# Replacements in a nanobody against an HP0495 family protein

The target is an HP0495 family protein from Desulfogranum: MKKKTLNIPVEGCKPEISYPCLWQYKIIGTDRDSIIDAVMDLLPTTDHLLANSHTSSGGRYVSMNLELVVQSEEQRLSLYDQLVKNPVIKIVL

The starting nanobody, numbered sequentially along its chain: QVQLQESGGGLVQAGGSLRLSCAASGTISSLGQVGWYRQAPGKERELVAGINRDGTALYADSVKSRFTISRDNAKNTVYLQMNSLKPEDTAVYYCAASDGRSVVLDYWGQGTQVTVSS

The two are predicted to dock like this:
């Protein structure tokens, strides 16, 4: 992960990003298969990796990591927006 | 129960090389997608390199050009060649994989320690 400080450093702020770069989205929802379907509809190729964050005992929420090389800020932000708008996804980090 | 076994870790001086292996067995009759992850003490686990079924690879910026991921489908094994190692590469390295019928990295190895001394 590459980071650069912006003009005014703030905890949690991303530095200036050089594209293309490997990016991770953490996707949280209540149904694993629905999340998988949503990701596959959005990214139908196999140029991404999708993993459970952890197998947790009996919890109501599931967390998945989606990793791919993003080519531009426009792509990165567009993917974020499309993920957060999907009703099966509760949180995107 | 471990269905993936990492090997090849160890202690190496900066500038050296190591080759990690991730061999699948048992319930994973064929590897699908594979990722190598690492976790240093006090840090979050991060993806280092990934490879899909057809051999297309992706890399984190911090390791690009120094690490090469490859697969040998006949041996059901994925490799991570790590060259020009730096102390910041010190971590436990984990492989994660899908079986050939799945797209999700559901299987994880136990990890192998890589320590790079100055």
């Amino acid at each position: 992960m590459k980071k650069k400080t912006l003009n005014i450093p703030v905890e949690g702020c991303k530095p200036e990003i050089s594209y293309p770069c490997l990016w991770q989205y953490k996707i949280i929802g209540t149904d694993r298969d629905s999340i998988i379907d949503a990701v596959m509809d959005l990214l139908p190729t196999t140029d991404h990796l999708l993993a459970n964050s952890h197998t947790s005992s009996g919890g109501r929420y599931v967390s998945m990591n989606l990793e791919l090389v993003v080519q531009s800020e426009e792509q990165r932000l567009s993917l974020y927006d499309q993920l957060v708008k999907n009703p099966v996804i509760k949180i995107v980090l | 129960q471990v269905q993936l076994q990492e090997s090849g870790g160890g202690l190496v001086q900066a500038g050296g090389s190591l080759r990690l292996s991730c061999a699948a067995s048992g319930t994973i009759s064929s590897l699908g997608q594979v990722g190598w992850y690492r976790q240093a003490p006090g840090k979050e686990r991060e993806l280092v390199a990934g490879i899909n079924r057809d051999g297309t690879a992706l890399y984190a910026d911090s390791v690009k050009s120094r690490f090469t991921i490859s697969r040998d489908n006949a041996k059901n094994t994925v490799y991570l060649q790590m060259n020009s190692l730096k102390p910041e590469d010190t971590a436990v390295y984990y492989c994660a994989a899908s079986d050939g019928r799945s797209v999700v990295l559901d299987y994880w190895g136990q990890g192998t320690q890589v320590t790079v001394s100055s």

All structures and binding effects here are model predictions, and experiments might show otherwise.

## Step 1: Leu58 to Phe and Asp106 to Pro

The binder is changed at Leu58, which grazes target Leu22, Asp47 and Val69, and at Asp106, which forms a salt bridge with target Arg32 and a hydrogen bond with target Asn52. What follows from Phe58 and Pro106 is a large predicted impairment of binding.

No reliable complex emerges. Proline cannot make either polar bond, a plausible cause, although the two replacements are not separated here.

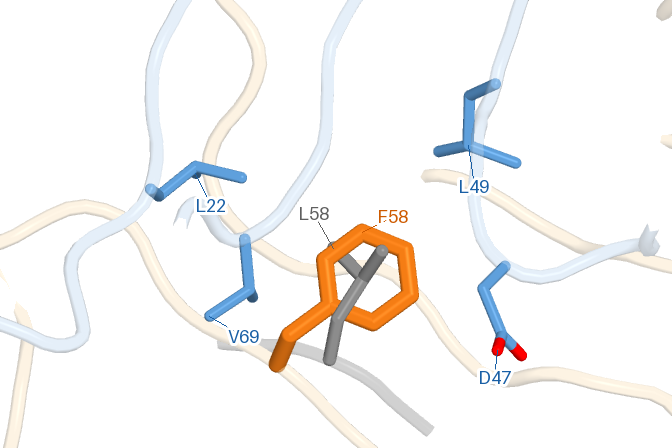
Leu58 to Phe, with the old side chain gray, the new one orange, and target Leu22, Asp47, Leu49 and Val69 blue. Here and below, any dashes link polar atoms that lie close in one sampled model; the discussion ignores those that don't recur across predictions.

## Step 2: Val104 to Leu

Val104, in the binder's CDR3 loop, nestles against target Arg32, Ile36, Leu50, Ala51 and Met64. If it becomes Leu, the binder is expected to bind far worse.

The variant cannot be placed with confidence. Leucine is also hydrophobic, so its longer shape is the likely difficulty.

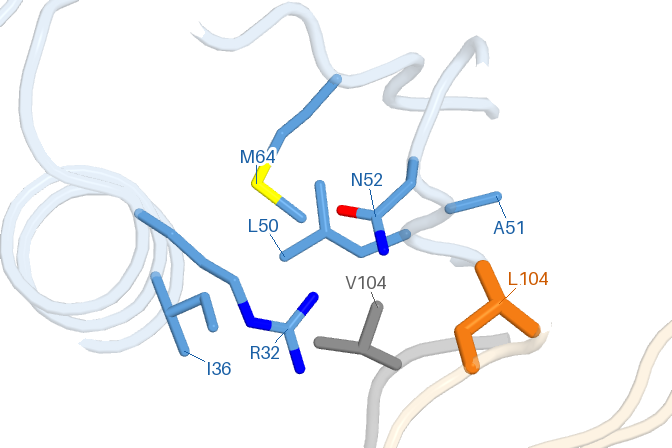
Val104 to Leu, overlaid on the earlier pose, among target Arg32, Ile36, Leu50 and Met64.

## Step 3: Val104 to Arg

It is Arg that next replaces Val104 in this mostly nonpolar hollow: predicted binding worsens greatly.

No dependable contacts can be assigned. A long, charged side chain probably suits neither the space nor its chemistry.

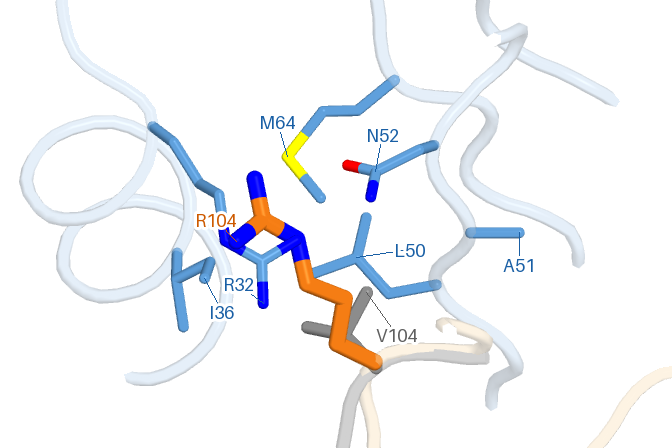
Val104 to Arg, overlaid on the earlier pose, near target Arg32, Ile36 and Leu50.

## Step 4: Gly35 to Leu and Asn52 to Gly

Binder Gly35, in CDR1, brushes target Leu49, while binder Asn52, in CDR2, hydrogen-bonds to target Thr46. The binder bearing Leu35 and Gly52 is predicted to stick far worse than the incumbent, still the starting design.

Its placement is uncertain. Crowding at 35 or the missing hydrogen bond could be responsible.

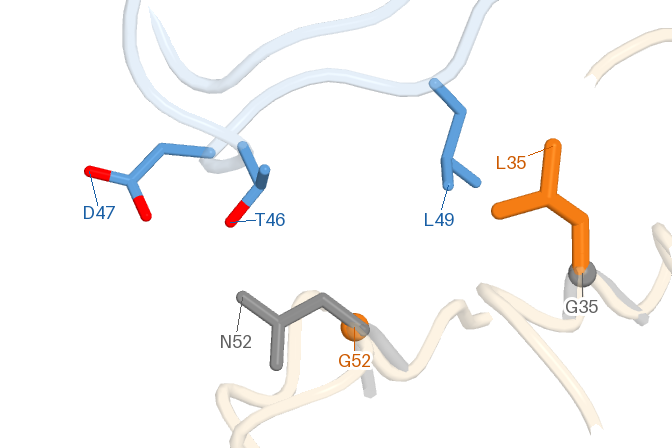
Gly35 to Leu and Asn52 to Gly, overlaid on the earlier pose, with target Thr46, Asp47 and Leu49.

## Step 5: Gln33 to Arg

Arg replaces Gln33, a CDR1 residue that hydrogen-bonds to the backbone of target His48 and rests on Leu49. What follows is a predicted enhancement of binding, and the variant becomes the incumbent.

Arg33 keeps both contacts and adds a hydrogen bond to the His48 side chain. That gain apparently outweighs the loss of contacts between Val104 and target Ala51, and between Asp106 and target Asn52.

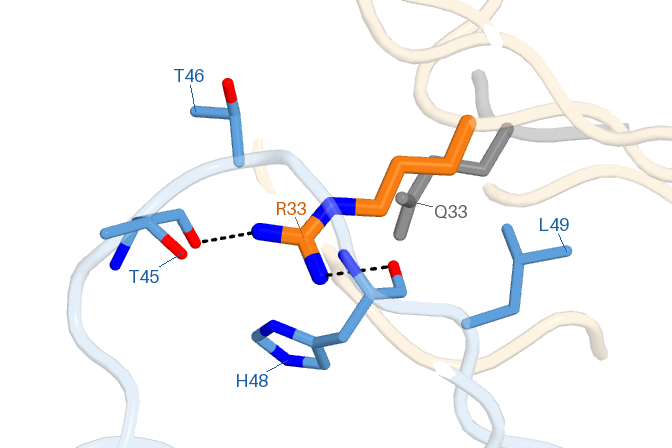
Gln33 to Arg beside target Thr45, Thr46, His48 and Leu49.

## Step 6: Gly35 to Met

If Met replaces Gly35, which only just reaches target Leu49, the binder is expected to bind far worse.

No convincing arrangement is found. With this replacement made alone, the likely explanation is a lack of room, which would also fit the leucine in step 4.

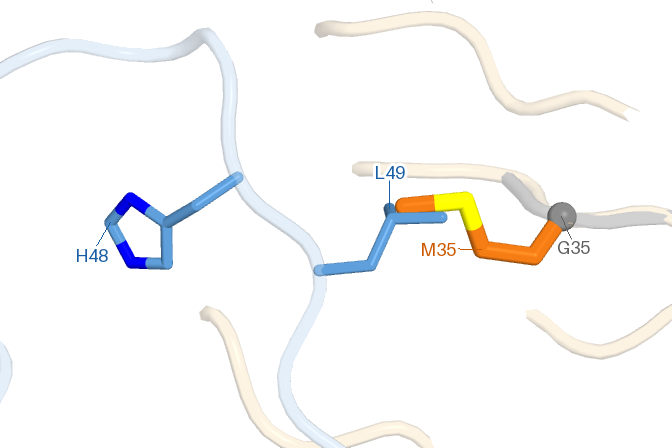
Gly35 to Met, overlaid on the earlier pose, beside target His48 and Leu49.

## Step 7: Tyr59 to Glu

It is Glu that replaces Tyr59, a CDR2 residue in glancing contact with target Leu22: modelled binding worsens.

Glu59 touches Leu22 just as lightly, so the contacts do not explain the loss.

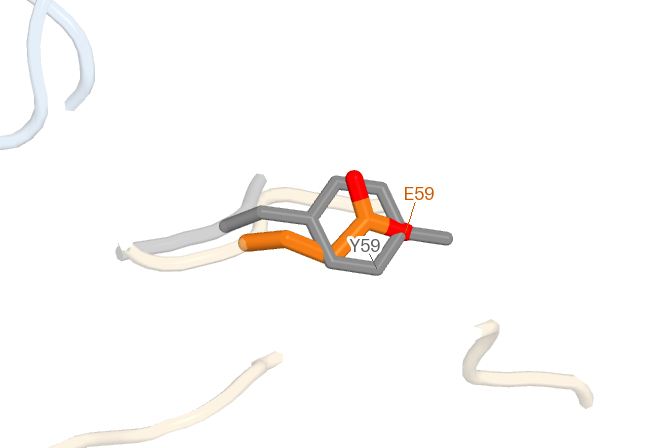
Tyr59 to Glu, with no target residue near enough to draw.

## Step 8: Leu105 to Trp and Asp106 to Glu

Binder Leu105 lies against target Leu49 and Ala51 and shares a backbone hydrogen bond with Leu50 in the same strand. Binder Asp106 pairs with target Arg32. The binder bearing Trp105 and Glu106 is predicted to stick far worse than the incumbent.

No trustworthy complex results. Tryptophan might disturb the backbone pairing, or the longer acid might misalign the salt bridge.

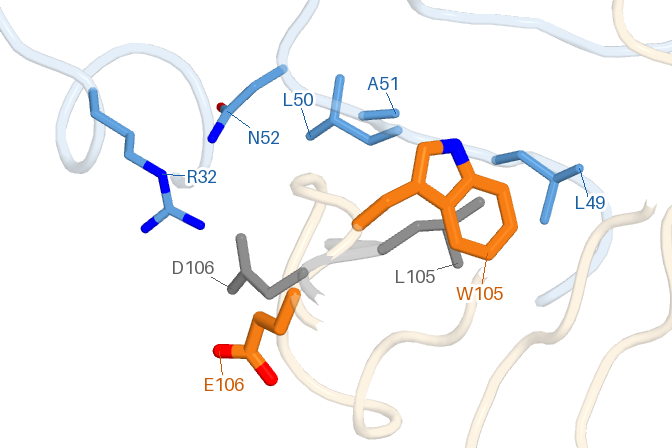
Leu105 to Trp and Asp106 to Glu, overlaid on the earlier pose, with target Arg32 and Leu49 through Asn52.

## Step 9: Arg33 to Leu

The binder is changed by putting Leu in place of Arg33, which hydrogen-bonds to target His48 and leans on Leu49. What follows is a predicted impairment of binding.

Leu33 retains only the Leu49 contact, suggesting that nonpolar packing cannot substitute for hydrogen bonding here.

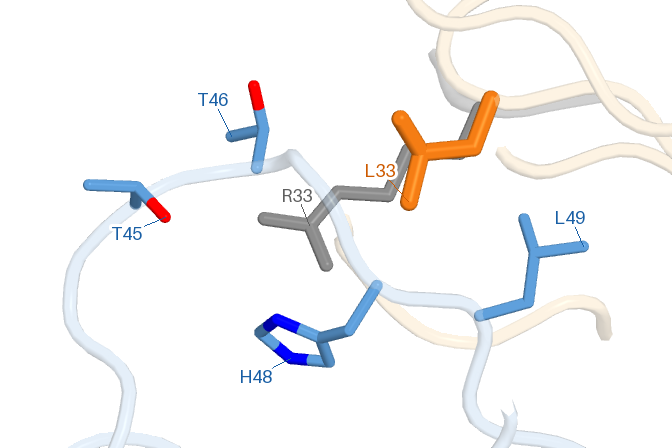
Arg33 to Leu beside target His48 and Leu49.

## Step 10: Gly50 to Gln and Val104 to Ser

Binder Gly50, in CDR2, skims target Leu49, and Val104 now contacts target Ile36, Leu50 and Met64. If they become Gln and Ser, respectively, the binder is expected to bind far worse.

The binding geometry is unresolved. Small, polar serine may fill the hollow poorly, or glutamine may crowd Leu49.

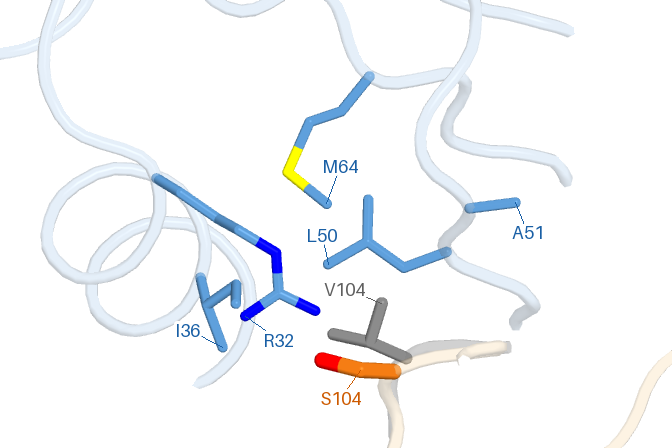
Val104 to Ser, overlaid on the earlier pose, among target Ile36, Leu50 and Met64.

## Step 11: Arg33 to Asn and Leu58 to Ile

Binder Arg33 engages target His48 and Leu49, while Leu58 loosely borders target Leu22, Asp47, Leu49 and Glu67 through Val69. It is Asn33 with Ile58 that is examined here: computed binding worsens greatly.

The new contacts remain uncertain. Asparagine may be too short to reach His48, though isoleucine could also contribute.

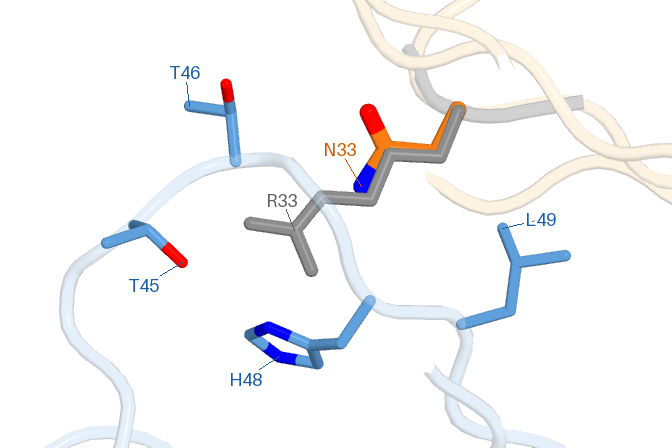
Arg33 to Asn, overlaid on the earlier pose, near target His48 and Leu49.

## Step 12: Val103 to Tyr

Val103, in CDR3, rests against target Met40. The binder bearing Tyr here is predicted to stick better than the incumbent, and Tyr103 is carried forward with Arg33.

Tyrosine spans Ile36 and Met40 in the target's helix, reaches His48 and Leu50, and hydrogen-bonds to His48. Binder Val104 also regains target Ala51. A broad ring with a polar tip seems to suit this mixed surface.

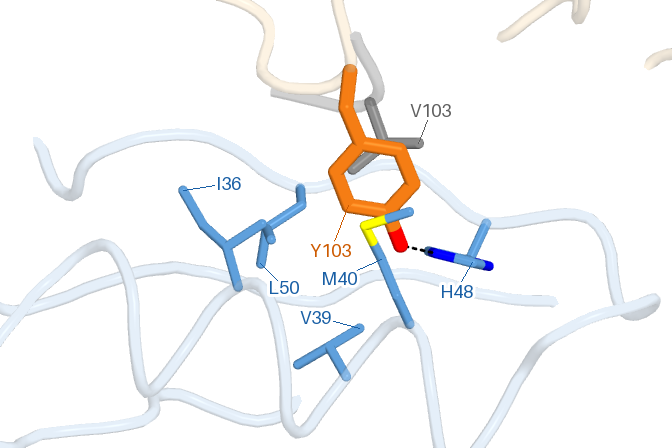
Val103 to Tyr among target Ile36, Val39, Met40, His48 and Leu50.

## Step 13: Leu58 to Phe

The binder is changed by Leu58 to Phe alone, where leucine lightly meets target Leu22, Asp47 and Glu67 through Val69. A predicted impairment of binding follows.

Phe58 presses against target Leu22, Asp47, Leu49 and Val69, and binder Tyr37 gains a hydrogen bond to target Glu67. However, Tyr103 loses its hold on target His48 and Leu50. The added bulk may shift the binder at the expense of CDR3.

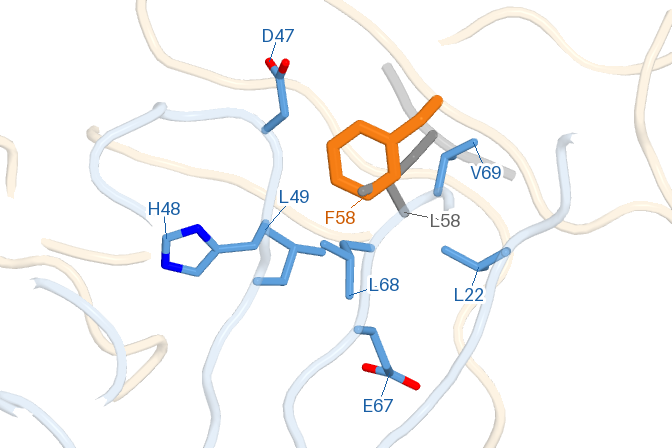
Leu58 to Phe facing target Leu22, Asp47, Leu49 and Val69.

## Step 14: Arg33 to Thr and Val104 to Leu

In the incumbent, Arg33 only brushes target His48 and Leu49, while Val104 occupies its hollow beside target Ile36 and Leu50. If Thr33 and Leu104 are introduced, the binder is expected to bind far worse.

No clear binding mode appears. Leu104 was damaging alone in step 2 and may suffice, leaving threonine's share unknown.

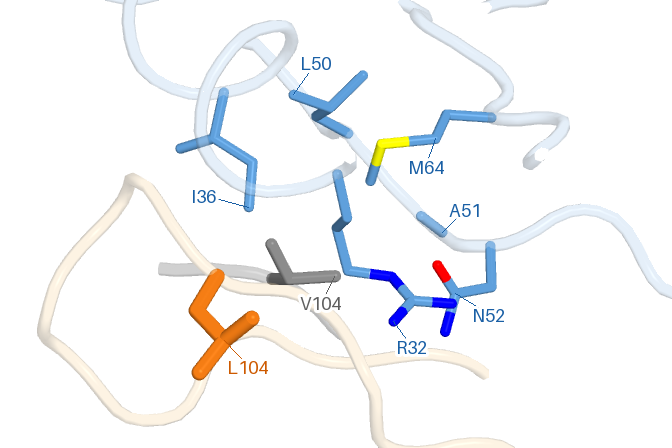
Val104 to Leu among target Arg32, Ile36, Leu50 and Met64.

## Step 15: Arg33 to His and Gly50 to Leu

Both binder residues graze target Leu49, and Arg33 also grazes His48. It is His33 with Leu50 that takes their place: predicted binding worsens sharply.

The complex is poorly defined. As in step 10, a side chain at binder position 50 may cause crowding, but neither step isolates it.

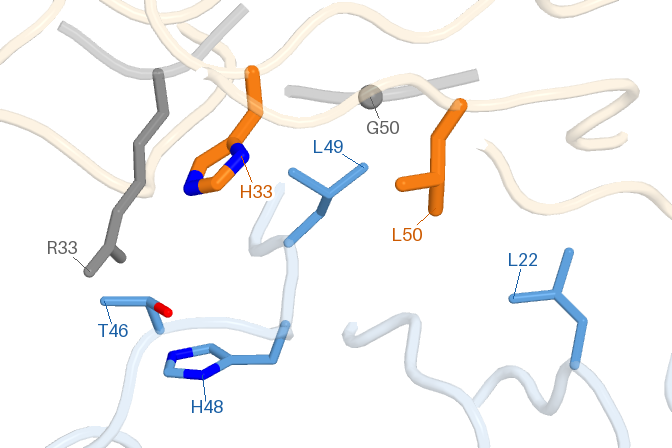
Arg33 to His and Gly50 to Leu with target Leu22, Thr46, His48 and Leu49.

## Step 16: Val104 to Ile

Binder Val104 contacts target Arg32, Ile36, Leu50, Ala51 and Met64. The binder bearing Ile instead is predicted to stick far worse than the incumbent.

Ile104 keeps these contacts except Ala51, while Tyr103 loses its hydrogen bond to target His48 and its packing against Leu50. Even with valine's branching preserved, an extra carbon appears to spoil the loop's fit.

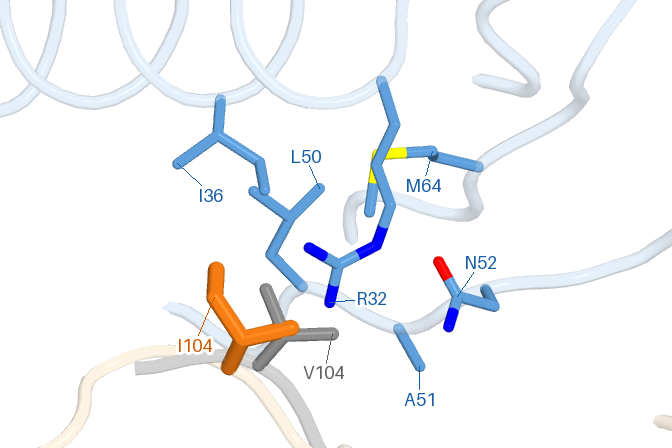
Val104 to Ile among target Arg32, Ile36, Leu50, Ala51 and Met64.

## Step 17: Asp54 to Glu and Thr56 to Ser

The binder is changed in CDR2, where Asp54 has no lasting target contact and Thr56 lies against target Asp47. What follows from Glu54 and Ser56 is a predicted enhancement of binding, and both are kept.

Ser56 hydrogen-bonds to Asp47, while Glu54 still finds no steady partner. The new bond is a plausible reason, but neither replacement is tested alone.

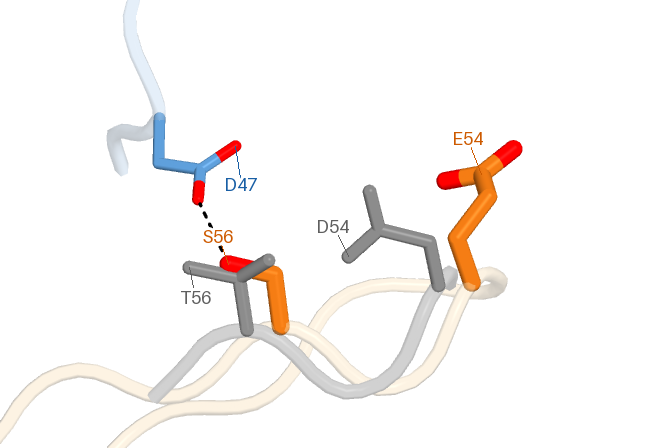
Asp54 to Glu and Thr56 to Ser with target Asp47.

## Step 18: Leu58 to Phe and Val104 to Ile

Binder Leu58 skirts target Leu22, Asp47, His48 and Val69, and Val104 fills its usual hollow. If Phe58 and Ile104 are introduced together, the binder is expected to bind far worse.

Phe58 settles on target Leu22, Leu49 and Val69, and binder Tyr37 bonds to target Glu67. Yet Ile104 retains only target Ile36 and Leu50, and Tyr103 loses Ile36 and His48. Gains elsewhere again seem unable to offset a loosened CDR3.

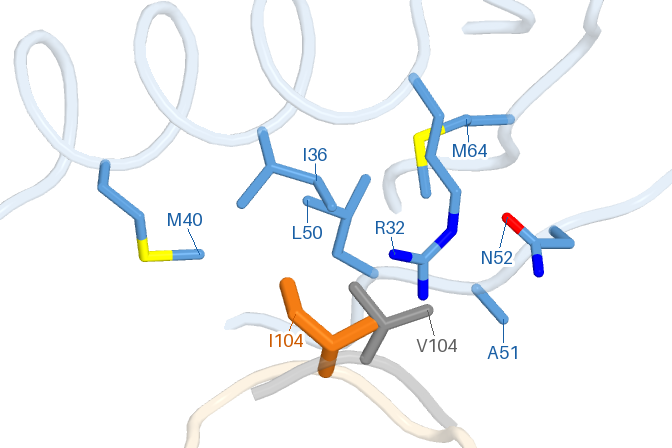
Val104 to Ile with target Arg32, Ile36, Met40 and Leu50.

## The resulting design

The best design carries Gln33 to Arg, Asp54 to Glu, Thr56 to Ser and Val103 to Tyr, and is predicted to bind far better than the start, with a confidently modelled interface.

Its sequence: QVQLQESGGGLVQAGGSLRLSCAASGTISSLGRVGWYRQAPGKERELVAGINREGSALYADSVKSRFTISRDNAKNTVYLQMNSLKPEDTAVYYCAASDGRSYVLDYWGQGTQVTVSS

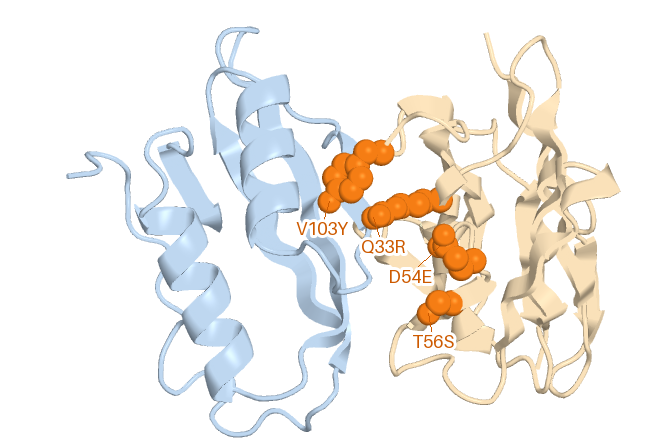
The final complex, with the target pale blue, the binder pale orange and the changed side chains as orange spheres.

## What this target wants

The predictions favor a closely fitted CDR3. Tyr103 supplies a ring for target Ile36, Met40 and Leu50 and a hydrogen bond to His48. Position 104 favors compact, hydrophobic valine, with even Leu and Ile faring far worse. Leu105 pairs with the backbone of target Leu50, and Asp106 offers a short acid to target Arg32 and Asn52.

Toward the target's Asp47 and His48 loop, the predictions favor hydrogen-bond donors: Arg33 for the His48 backbone, and binder Asn52 and Ser56 for Asp47, with Ser56 tested only alongside Glu54. In the framework, binder Leu47 covers target Leu22, Leu49 and Glu67, and Asp61 meets target Cys21, though neither is varied.

The predictions argue against bulk at binder position 35 and, less certainly, at 50, both glycines facing target Leu49. They also disfavor Leu at 33, Glu at 59 and Phe at 58, whose added contacts come with losses at Tyr103.